# Side-chain swaps in a nanobody designed against a DUF6881 domain-containing protein

The target was a DUF6881 domain-containing protein from Actinoplanes xinjiangensis.

Target sequence: MSKVNRFERSVANIVEHWRLLWHNDDPDCPVEAFYELGDDGYETRKVHIFRDGRHDYADETRWTEDTELGDQRVEEEDKESTPELEMMRVSSEQFNTAWCRAREWSQ

Starting nanobody, numbered sequentially along the chain: QVQLQESGGGLVQAGGSLRLSCAVSGIIRGFFPMYWYRQAPGKQRELVAIISHKGRTNYADSAKGRFTISRDNTKNTVYLQMDNLKPEDTAVYYCNAFNLIYHYWGQGTQVTVSS

Structure prediction before any mutation:
């Protein structure tokens, strides 16, 4: 079942890009991600980067078994780093580099 | 929207067993490692068990050998089988899903172990 709230959100202006590093020992989880937020606080694009270097991505119209946009607003406390999860604001250019790489990965 | 609902808690005598369930409503695609945490009165919330989206498990030392986390993706449910329960296991048990950015929490289910 599609998540109605994600598909019914109004068009948002793009306002933020984030990079995160997840320090974990799980071979099944990503180790790095990039995400793009609209001004309503919802994700509009996302890249996951896995331990073997695989890039995967999602947007509002496509997703994979490994990567899908979240369905909750990203709040300020969600952007705080922890010892296991480094959060870094990045430029749109840095995000787009990762995005384009992910788009090419499945070629 | 993803929501988590725990069930299966209750009162049990020491040495007994309980099976907790965490029903996940909504469709979860992507990696969503699932966690069981517990919090006893006056104590900090502590991790009990982890199961990855591909089924790999890890346990806190207090749970090893007595507790088993599992998942059934056809029922969209995560379980915590708790055997040989001790009074020290008395707590509210929470399931948690993490999608790298935010945590989804259930409301918790009370487990009480009497001697």
């Amino acid at each position: 079942m599609s998540k109605v709230n994600r598909f019914e959100r109004s068009v948002a202006n793009i306002v933020e890009h984030w990079r995160l590093l997840w320090h974990n020992d799980d071979p099944d989880c990503p180790v790095e991600a990039f995400y793009e937020l609209g001004d309503d606080g919802y994700e509009t694009r996302k890249v996951h980067i896995f331990r073997d270097g695989r890039h995967d991505y999602a947007d509002e119209t496509r997703w994979t078994e490994d990567t899908e946009l979240g369905d909750q607003r990203v709040e300020e406390e969600d952007k705080e780093s922890t010892p296991e999860l480094e959060m870094m604001r990045v430029s749109s250019e840095q995000f787009n580099t990762a995005w384009c790489r992910a788009r090419e990965w499945s070629q | 929207q993803v929501q988590l609902q725990e069930s299966g808690g209750g009162l049990v005598q020491a040495g007994g067993s309980l099976r907790l369930s965490c029903a996940v409503s909504g469709i979860i695609r992507g990696f969503f490692p699932m966690y069981w945490y517990r919090q006893a009165p006056g104590k900090q919330r502590e991790l009990v068990a982890i199961i990855s989206h591909k089924g790999r498990t890890n346990y806190a030392d207090s749970a090893k050998g007595r507790f088993t986390i599992s998942r059934d993706n056809t029922k969209n449910t995560v379980y915590l089988q708790m055997d040989n329960l001790k009074p020290e296991d008395t707590a509210v048990y929470y399931c948690n899903a993490f999608n790298l950015i935010y945590h989804y929490w259930g409301q918790g289910t009370q487990v009480t172990v009497s001697s």

All structures and binding outcomes described here were computed by a predictive model, and none was measured.

(1) It seemed from the prediction that I27→V + P33→T + R56→E + F98→L left affinity lower than that of the starting design. The variant could not be placed reliably on the target. In the parent sequence, R56 of CDR2 formed a salt bridge with target D26, and F98 of CDR3 lay against target W22, while I27 and P33 of CDR1 made little or no contact. A glutamate facing D26 may have been repelled, but the swaps could not be judged separately.

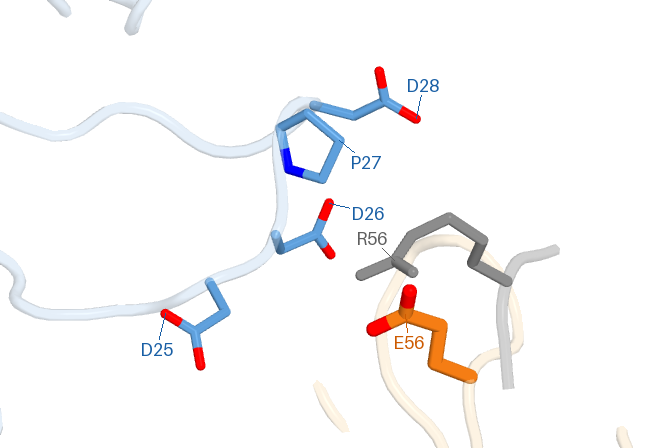
R56→E beside target D25, D26, P27 and D28, with the old side chain in gray, the new one in orange and target residues in blue. The close-ups each come from a single predicted structure, whose polar contacts are dashed; the description keeps to bonds found in a majority of the models.

(2) On assessment, Y102→N appeared to hurt predicted binding. This CDR3 tyrosine had rested against target G70, Q72 and V74 and hydrogen-bonded to the backbone of D71 and Q72. With asparagine, no dependable binding mode emerged, possibly because the shorter side chain could not reach far enough along this stretch.

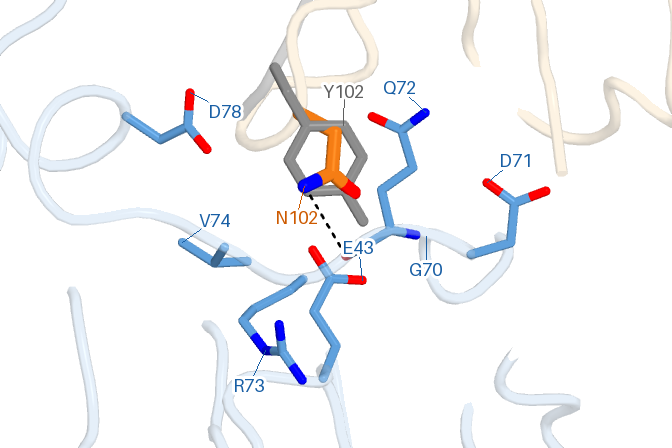
Y102→N with target E43, G70 to V74 and D78.

(3) For R29→F + F31→R + H53→T + L100→P, the predicted effect was reduced binding. The model gave no trustworthy complex. Binder R29 had paired with target E68, F31 had nestled against target W22, C29, P30 and H48, and L100 had met target L20, W22 and P30; H53 only grazed the surface. Several contacts were disturbed together, so no single swap could be blamed.

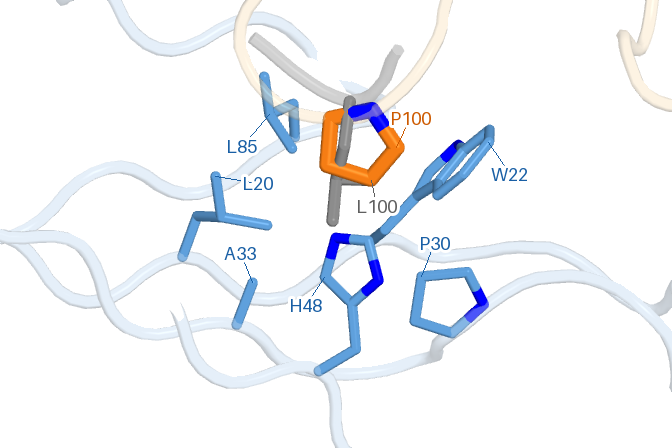
L100→P with target L20, W22, P30, A33, H48 and L85.

(4) The complex with the S52→N variant was predicted to bind more tightly than that of the parent sequence. In CDR2, serine had hydrogen-bonded to target D28 alone, whereas asparagine bonded to both D26 and D28 and lay against D26. Its longer amide side chain appeared well suited to donating hydrogen bonds across this acidic loop. Binder H53 also gained a bond to the D28 backbone, although Q1 left target Q72. This design became the parent sequence.

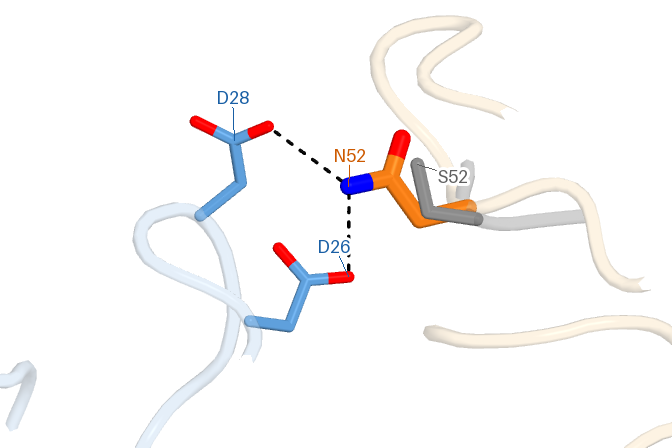
S52→N with target D26 and D28.

(5) For the G30→S + F98→I + L100→V + I101→R variant, binding was expected to be weaker than the parent's. Binder R101 gained a salt bridge with target E43, and S30 settled against target T67 and E68. However, I98 lost target L85, V100 lost target P30, and binder R56 no longer paired with D26. Thinner hydrophobic contact may have outweighed the new charge pairing, though no swap was isolated.

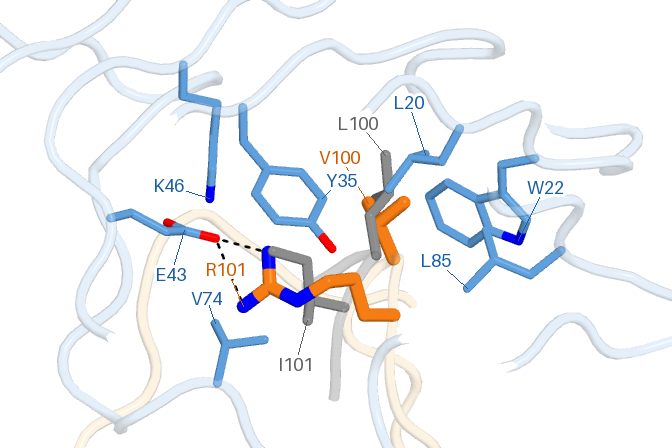
I101→R and L100→V with target L20, W22, Y35, E43, K46, V74 and L85.

(6) Given L100→G, predicted binding dropped sharply. Glycine removed the CDR3 side chain that had covered target L20, W22 and P30, and the nanobody's position became uncertain. The leucine was probably a hydrophobic anchor, although glycine may also have loosened the loop.

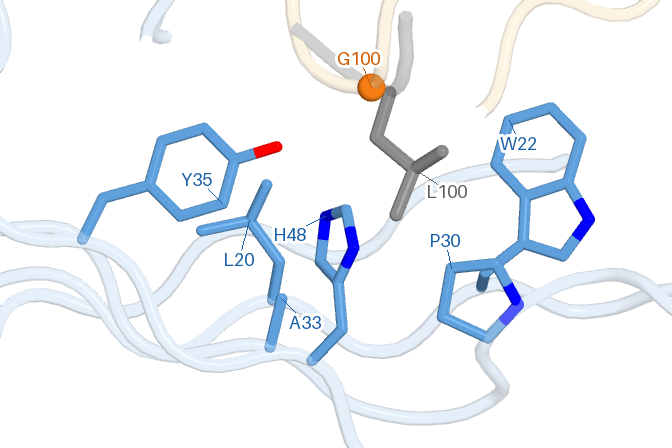
L100→G with target L20, W22, P30, A33, Y35 and H48.

(7) In the model, L100→S seemed to leave affinity lower than the parent's. Serine hydrogen-bonded to target E43 and K46 but gave up the leucine's contacts with L20, W22 and P30, and binder I101 drew away from E43. Polar bonds, which must compete with water, evidently did not repay the loss of buried nonpolar surface.

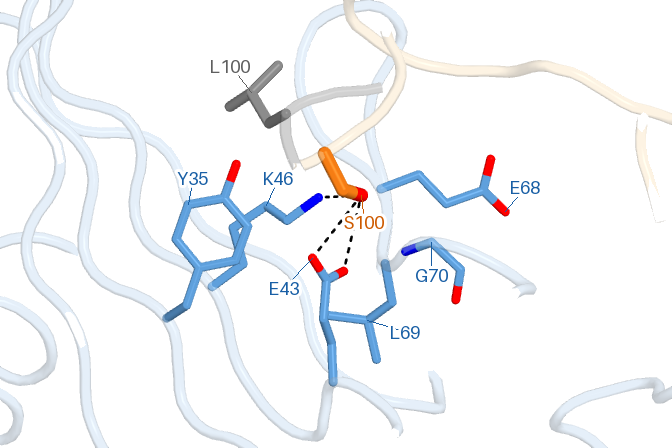
L100→S with target Y35, E43, K46, E68, L69 and G70, the old binder laid onto the new pose.

(8) When evaluated, G30→S + N52→R + H53→K + I101→P appeared to weaken predicted binding. The new polar contacts looked attractive: binder S30 hydrogen-bonded to target E68, R52 formed salt bridges with target D25 and D26, and K53 paired with target D66. Yet target D28 lost its bonds to binder positions 52, 53 and 56, and P101 kept only target Y35 from the isoleucine's partners. Releasing D28 was a plausible cost, but an unproven one.

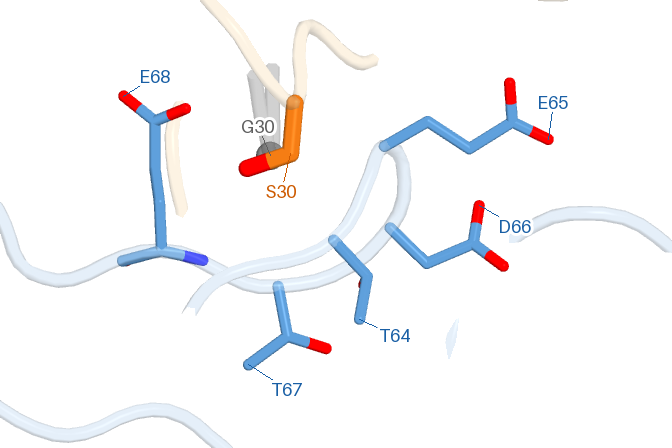
G30→S with target T64 to E68.

(9) The prediction for F32→E + N52→H + N99→T + Y102→L was greatly reduced binding. No credible arrangement of the complex was found. Binder F32 and N99 had been making little or no contact, but N52 had bonded to target D26 and D28, and Y102 had engaged target Q72 and V74. Replacing the latter pair may have weakened CDR2 and CDR3 together, while E32 brought negative charge toward an acidic surface.

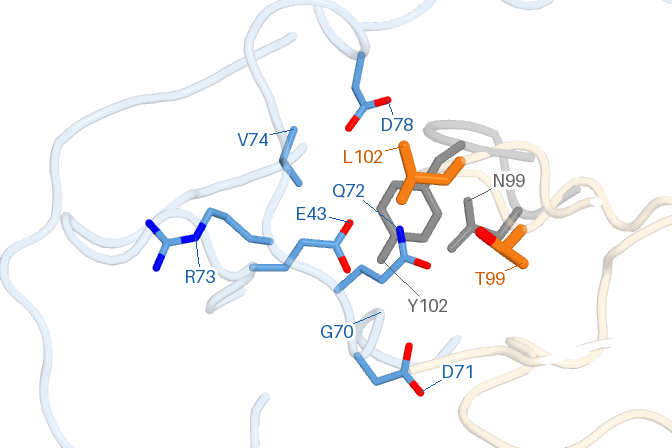
Y102→L and N99→T with target E43, G70 to V74 and D78, the variant laid onto the earlier design's pose.

(10) The R29→Q variant was predicted to bind the target about as tightly as the parent sequence, which was retained. The CDR1 arginine had lain against target W63, E65 and E68 and formed a salt bridge with E68. Glutamine touched E68 and D71 instead, amid small rearrangements elsewhere. The salt bridge therefore seemed dispensable.

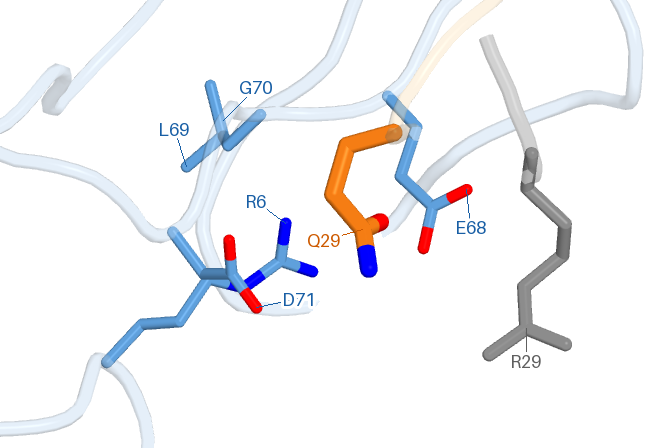
R29→Q with target R6 and E68 to D71, the old binder laid onto the new pose.

(11) For R29→F + G30→S + L100→P + I101→P, binding was expected to be far weaker than the parent's. The nanobody shifted on the target, F29 and S30 found no lasting partners, and binder Y104 lost its hydrogen bond to target D71. The prolines still reached the hydrophobic surface, P100 at target L20 and W22 and P101 at target Y35 and V74. Adjacent prolines may have constrained CDR3 unfavorably, but the CDR1 swaps could also have contributed.

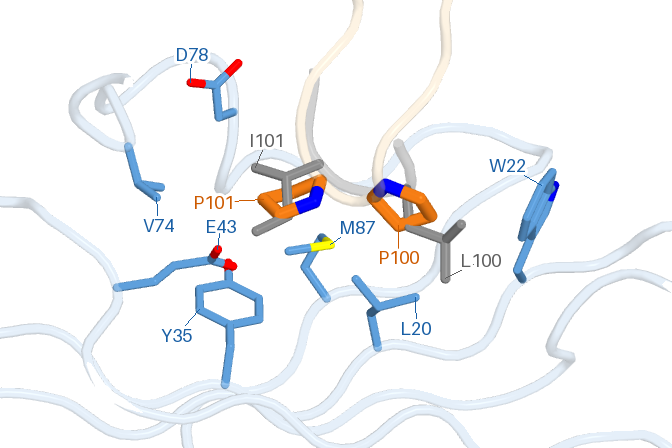
L100→P and I101→P with target L20, W22, Y35, E43, V74, D78 and M87.

(12) With Y102→R, predicted binding rose. Tyrosine had lain against target Q72 and V74 and bonded to the Q72 backbone. Arginine instead bonded to the backbone of target R73 and formed a salt bridge with D78, on a helix, while binder V2 and Y104 lost their bonds to target D71. Reach and positive charge, both lacking in the asparagine tried earlier, probably accounted for the gain. This design became the parent sequence.

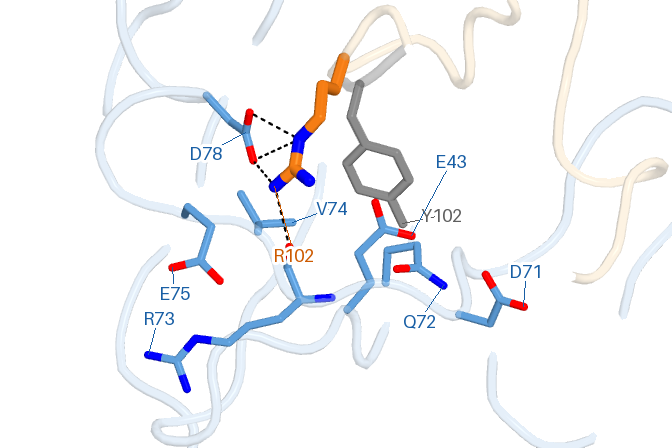
Y102→R with target E43, D71 to E75 and D78.

(13) It seemed that L100→I left predicted affinity about where it was, and leucine was kept. In the current parent, leucine contacted target L20, W22 and H48; isoleucine contacted L20, W22 and P30. Together with the glycine and serine results, this suggested that hydrophobic bulk mattered more here than exact branching.

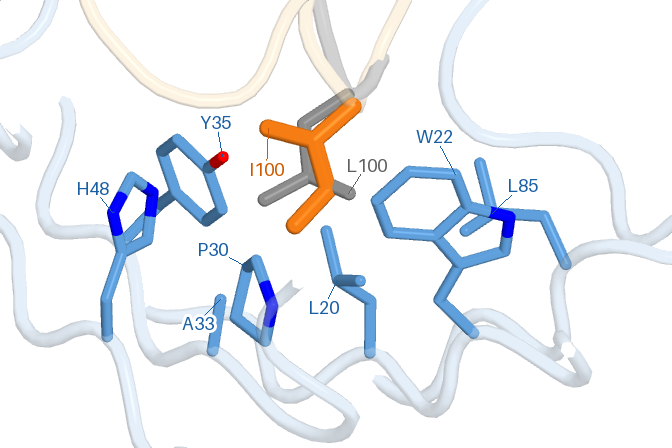
L100→I with target L20, W22, P30, A33, Y35, H48 and L85.

(14) Assessed alone, I101→P appeared neutral for predicted binding and was not carried forward. Proline preserved the isoleucine's contacts with target Y35 and V74 and exchanged D78 for M87. In CDR1, binder G30 gained a backbone bond to target E68 as R29 lost its salt bridge there. A compact nonpolar ring seemed sufficient at this CDR3 position.

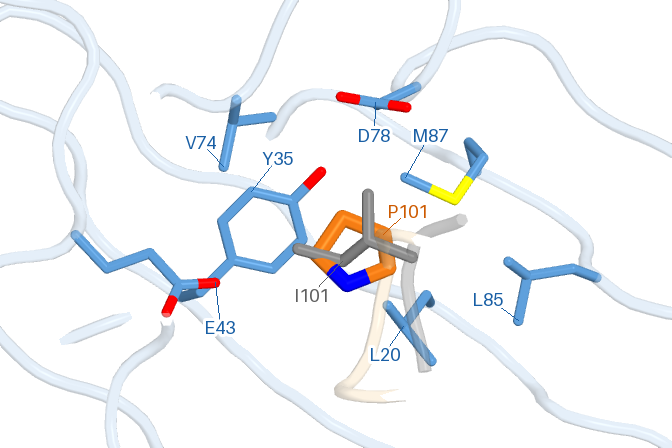
I101→P with target L20, Y35, E43, V74, D78, L85 and M87.

(15) For F32→V + N52→L + F98→S + Y104→F, the prediction was a large reduction in binding. The model could not settle on a complex. In this parent, binder F32 had taken over the site at target W22, C29, P30 and H48, and F98 covered W22 and L85, so both swaps removed hydrophobic bulk. Leucine could not supply N52's hydrogen bonds to target D26 and D28, whereas Y104 had only brushed target Q72. The individual costs remained unknown.

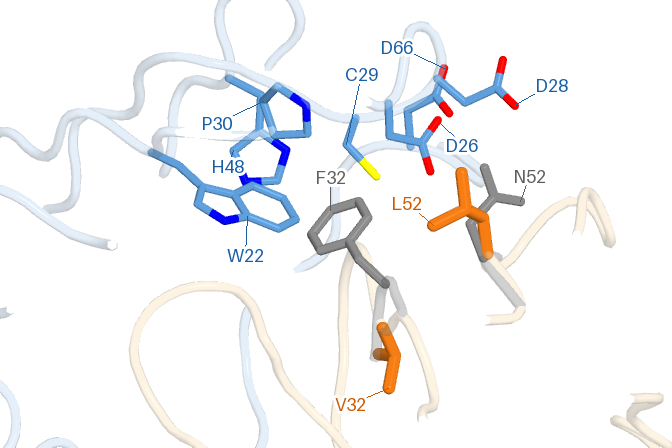
N52→L and F32→V with target W22, D26, D28, C29, P30, H48 and D66, the variant laid onto the earlier design's pose.

(16) The complex with the R56→V variant was predicted to bind less tightly than the parent's. Arginine had formed salt bridges with target D26 and D28 and rested on P27, whereas valine scarcely reached D28. This single swap supported the inference that the acidic loop favored a long, positive side chain, consistent with the design that had carried glutamate here.

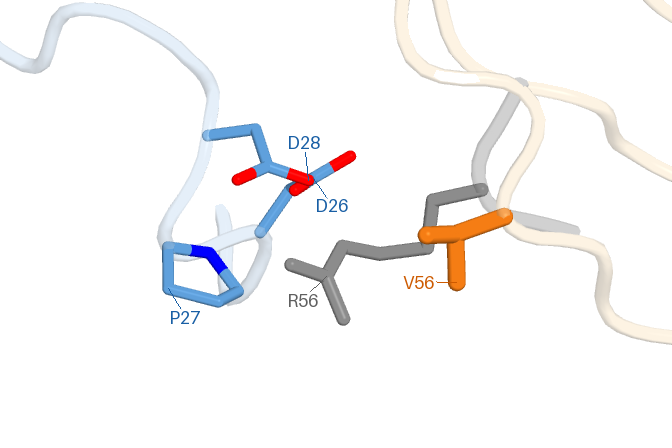
R56→V with target D26, P27 and D28.

(17) For the F31→R + F32→Y + F98→L + I101→P variant, binding was expected to be stronger than the parent's. Binder F31 had no stable partner by this stage, and arginine there formed salt bridges with target E65 and D66. Y32 lay against target E68, away from the phenylalanine's site near W22. L98 retained target W22 and L85, P101 retained Y35 and V74, and binder N99 and the L100 backbone gained hydrogen bonds to target K46. The new charge pairing may have helped, but only I101→P had been tested alone, with neutral effect. F31→R and F98→L had each appeared in a poorer design, which showed how little a combined result said about its parts. All four swaps were kept.

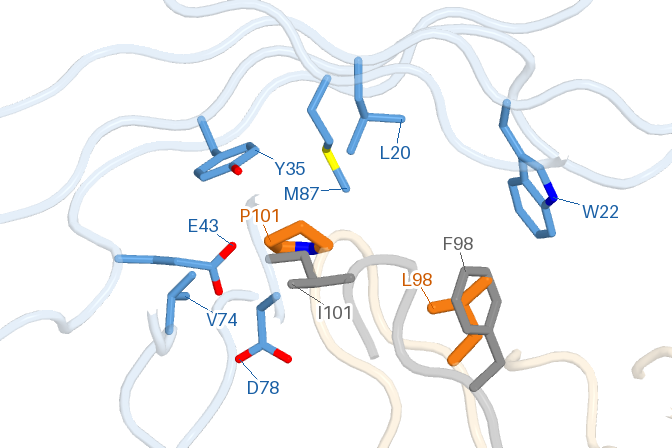
I101→P and F98→L with target L20, W22, Y35, E43, V74, D78 and M87.

The best design overall carried F31→R + F32→Y + S52→N + F98→L + I101→P + Y102→R. It was predicted to bind far better than the starting nanobody, and its interface was modelled with confidence.

Final sequence: QVQLQESGGGLVQAGGSLRLSCAVSGIIRGRYPMYWYRQAPGKQRELVAIINHKGRTNYADSAKGRFTISRDNTKNTVYLQMDNLKPEDTAVYYCNALNLPRHYWGQGTQVTVSS

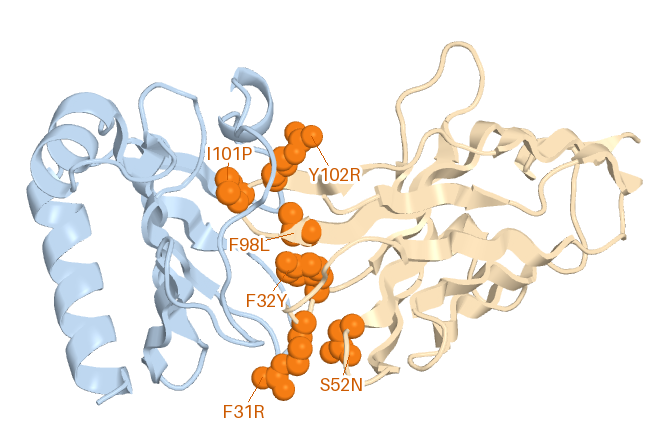
The whole final complex, with the target in pale blue, the binder in pale orange and side chains that differ from the start as orange spheres.

Taken together, the predictions favored a hydrophobic CDR3 contact flanked by hydrogen-bond donors and positive charges. Binder position 100 called for leucine or isoleucine against target L20 and W22. Beside it, phenylalanine or leucine at 98 covered target W22 and L85, and isoleucine or proline at 101 covered target Y35 and V74. Around this core, single swaps supported asparagine at 52 and arginine at 56 for target D26 and D28, and arginine at 102 for target D78. Arginine at 31, facing target E65 and D66, was supported only in combination, while position 29 tolerated the loss of its charge.

The predictions argued against glycine or serine at 100, a short side chain such as asparagine at 102, and removing the positive charge at 56. They also gave no reason to add salt bridges at the expense of the hydrophobic core or the bonds to target D28, since designs that made those exchanges were predicted to bind more weakly.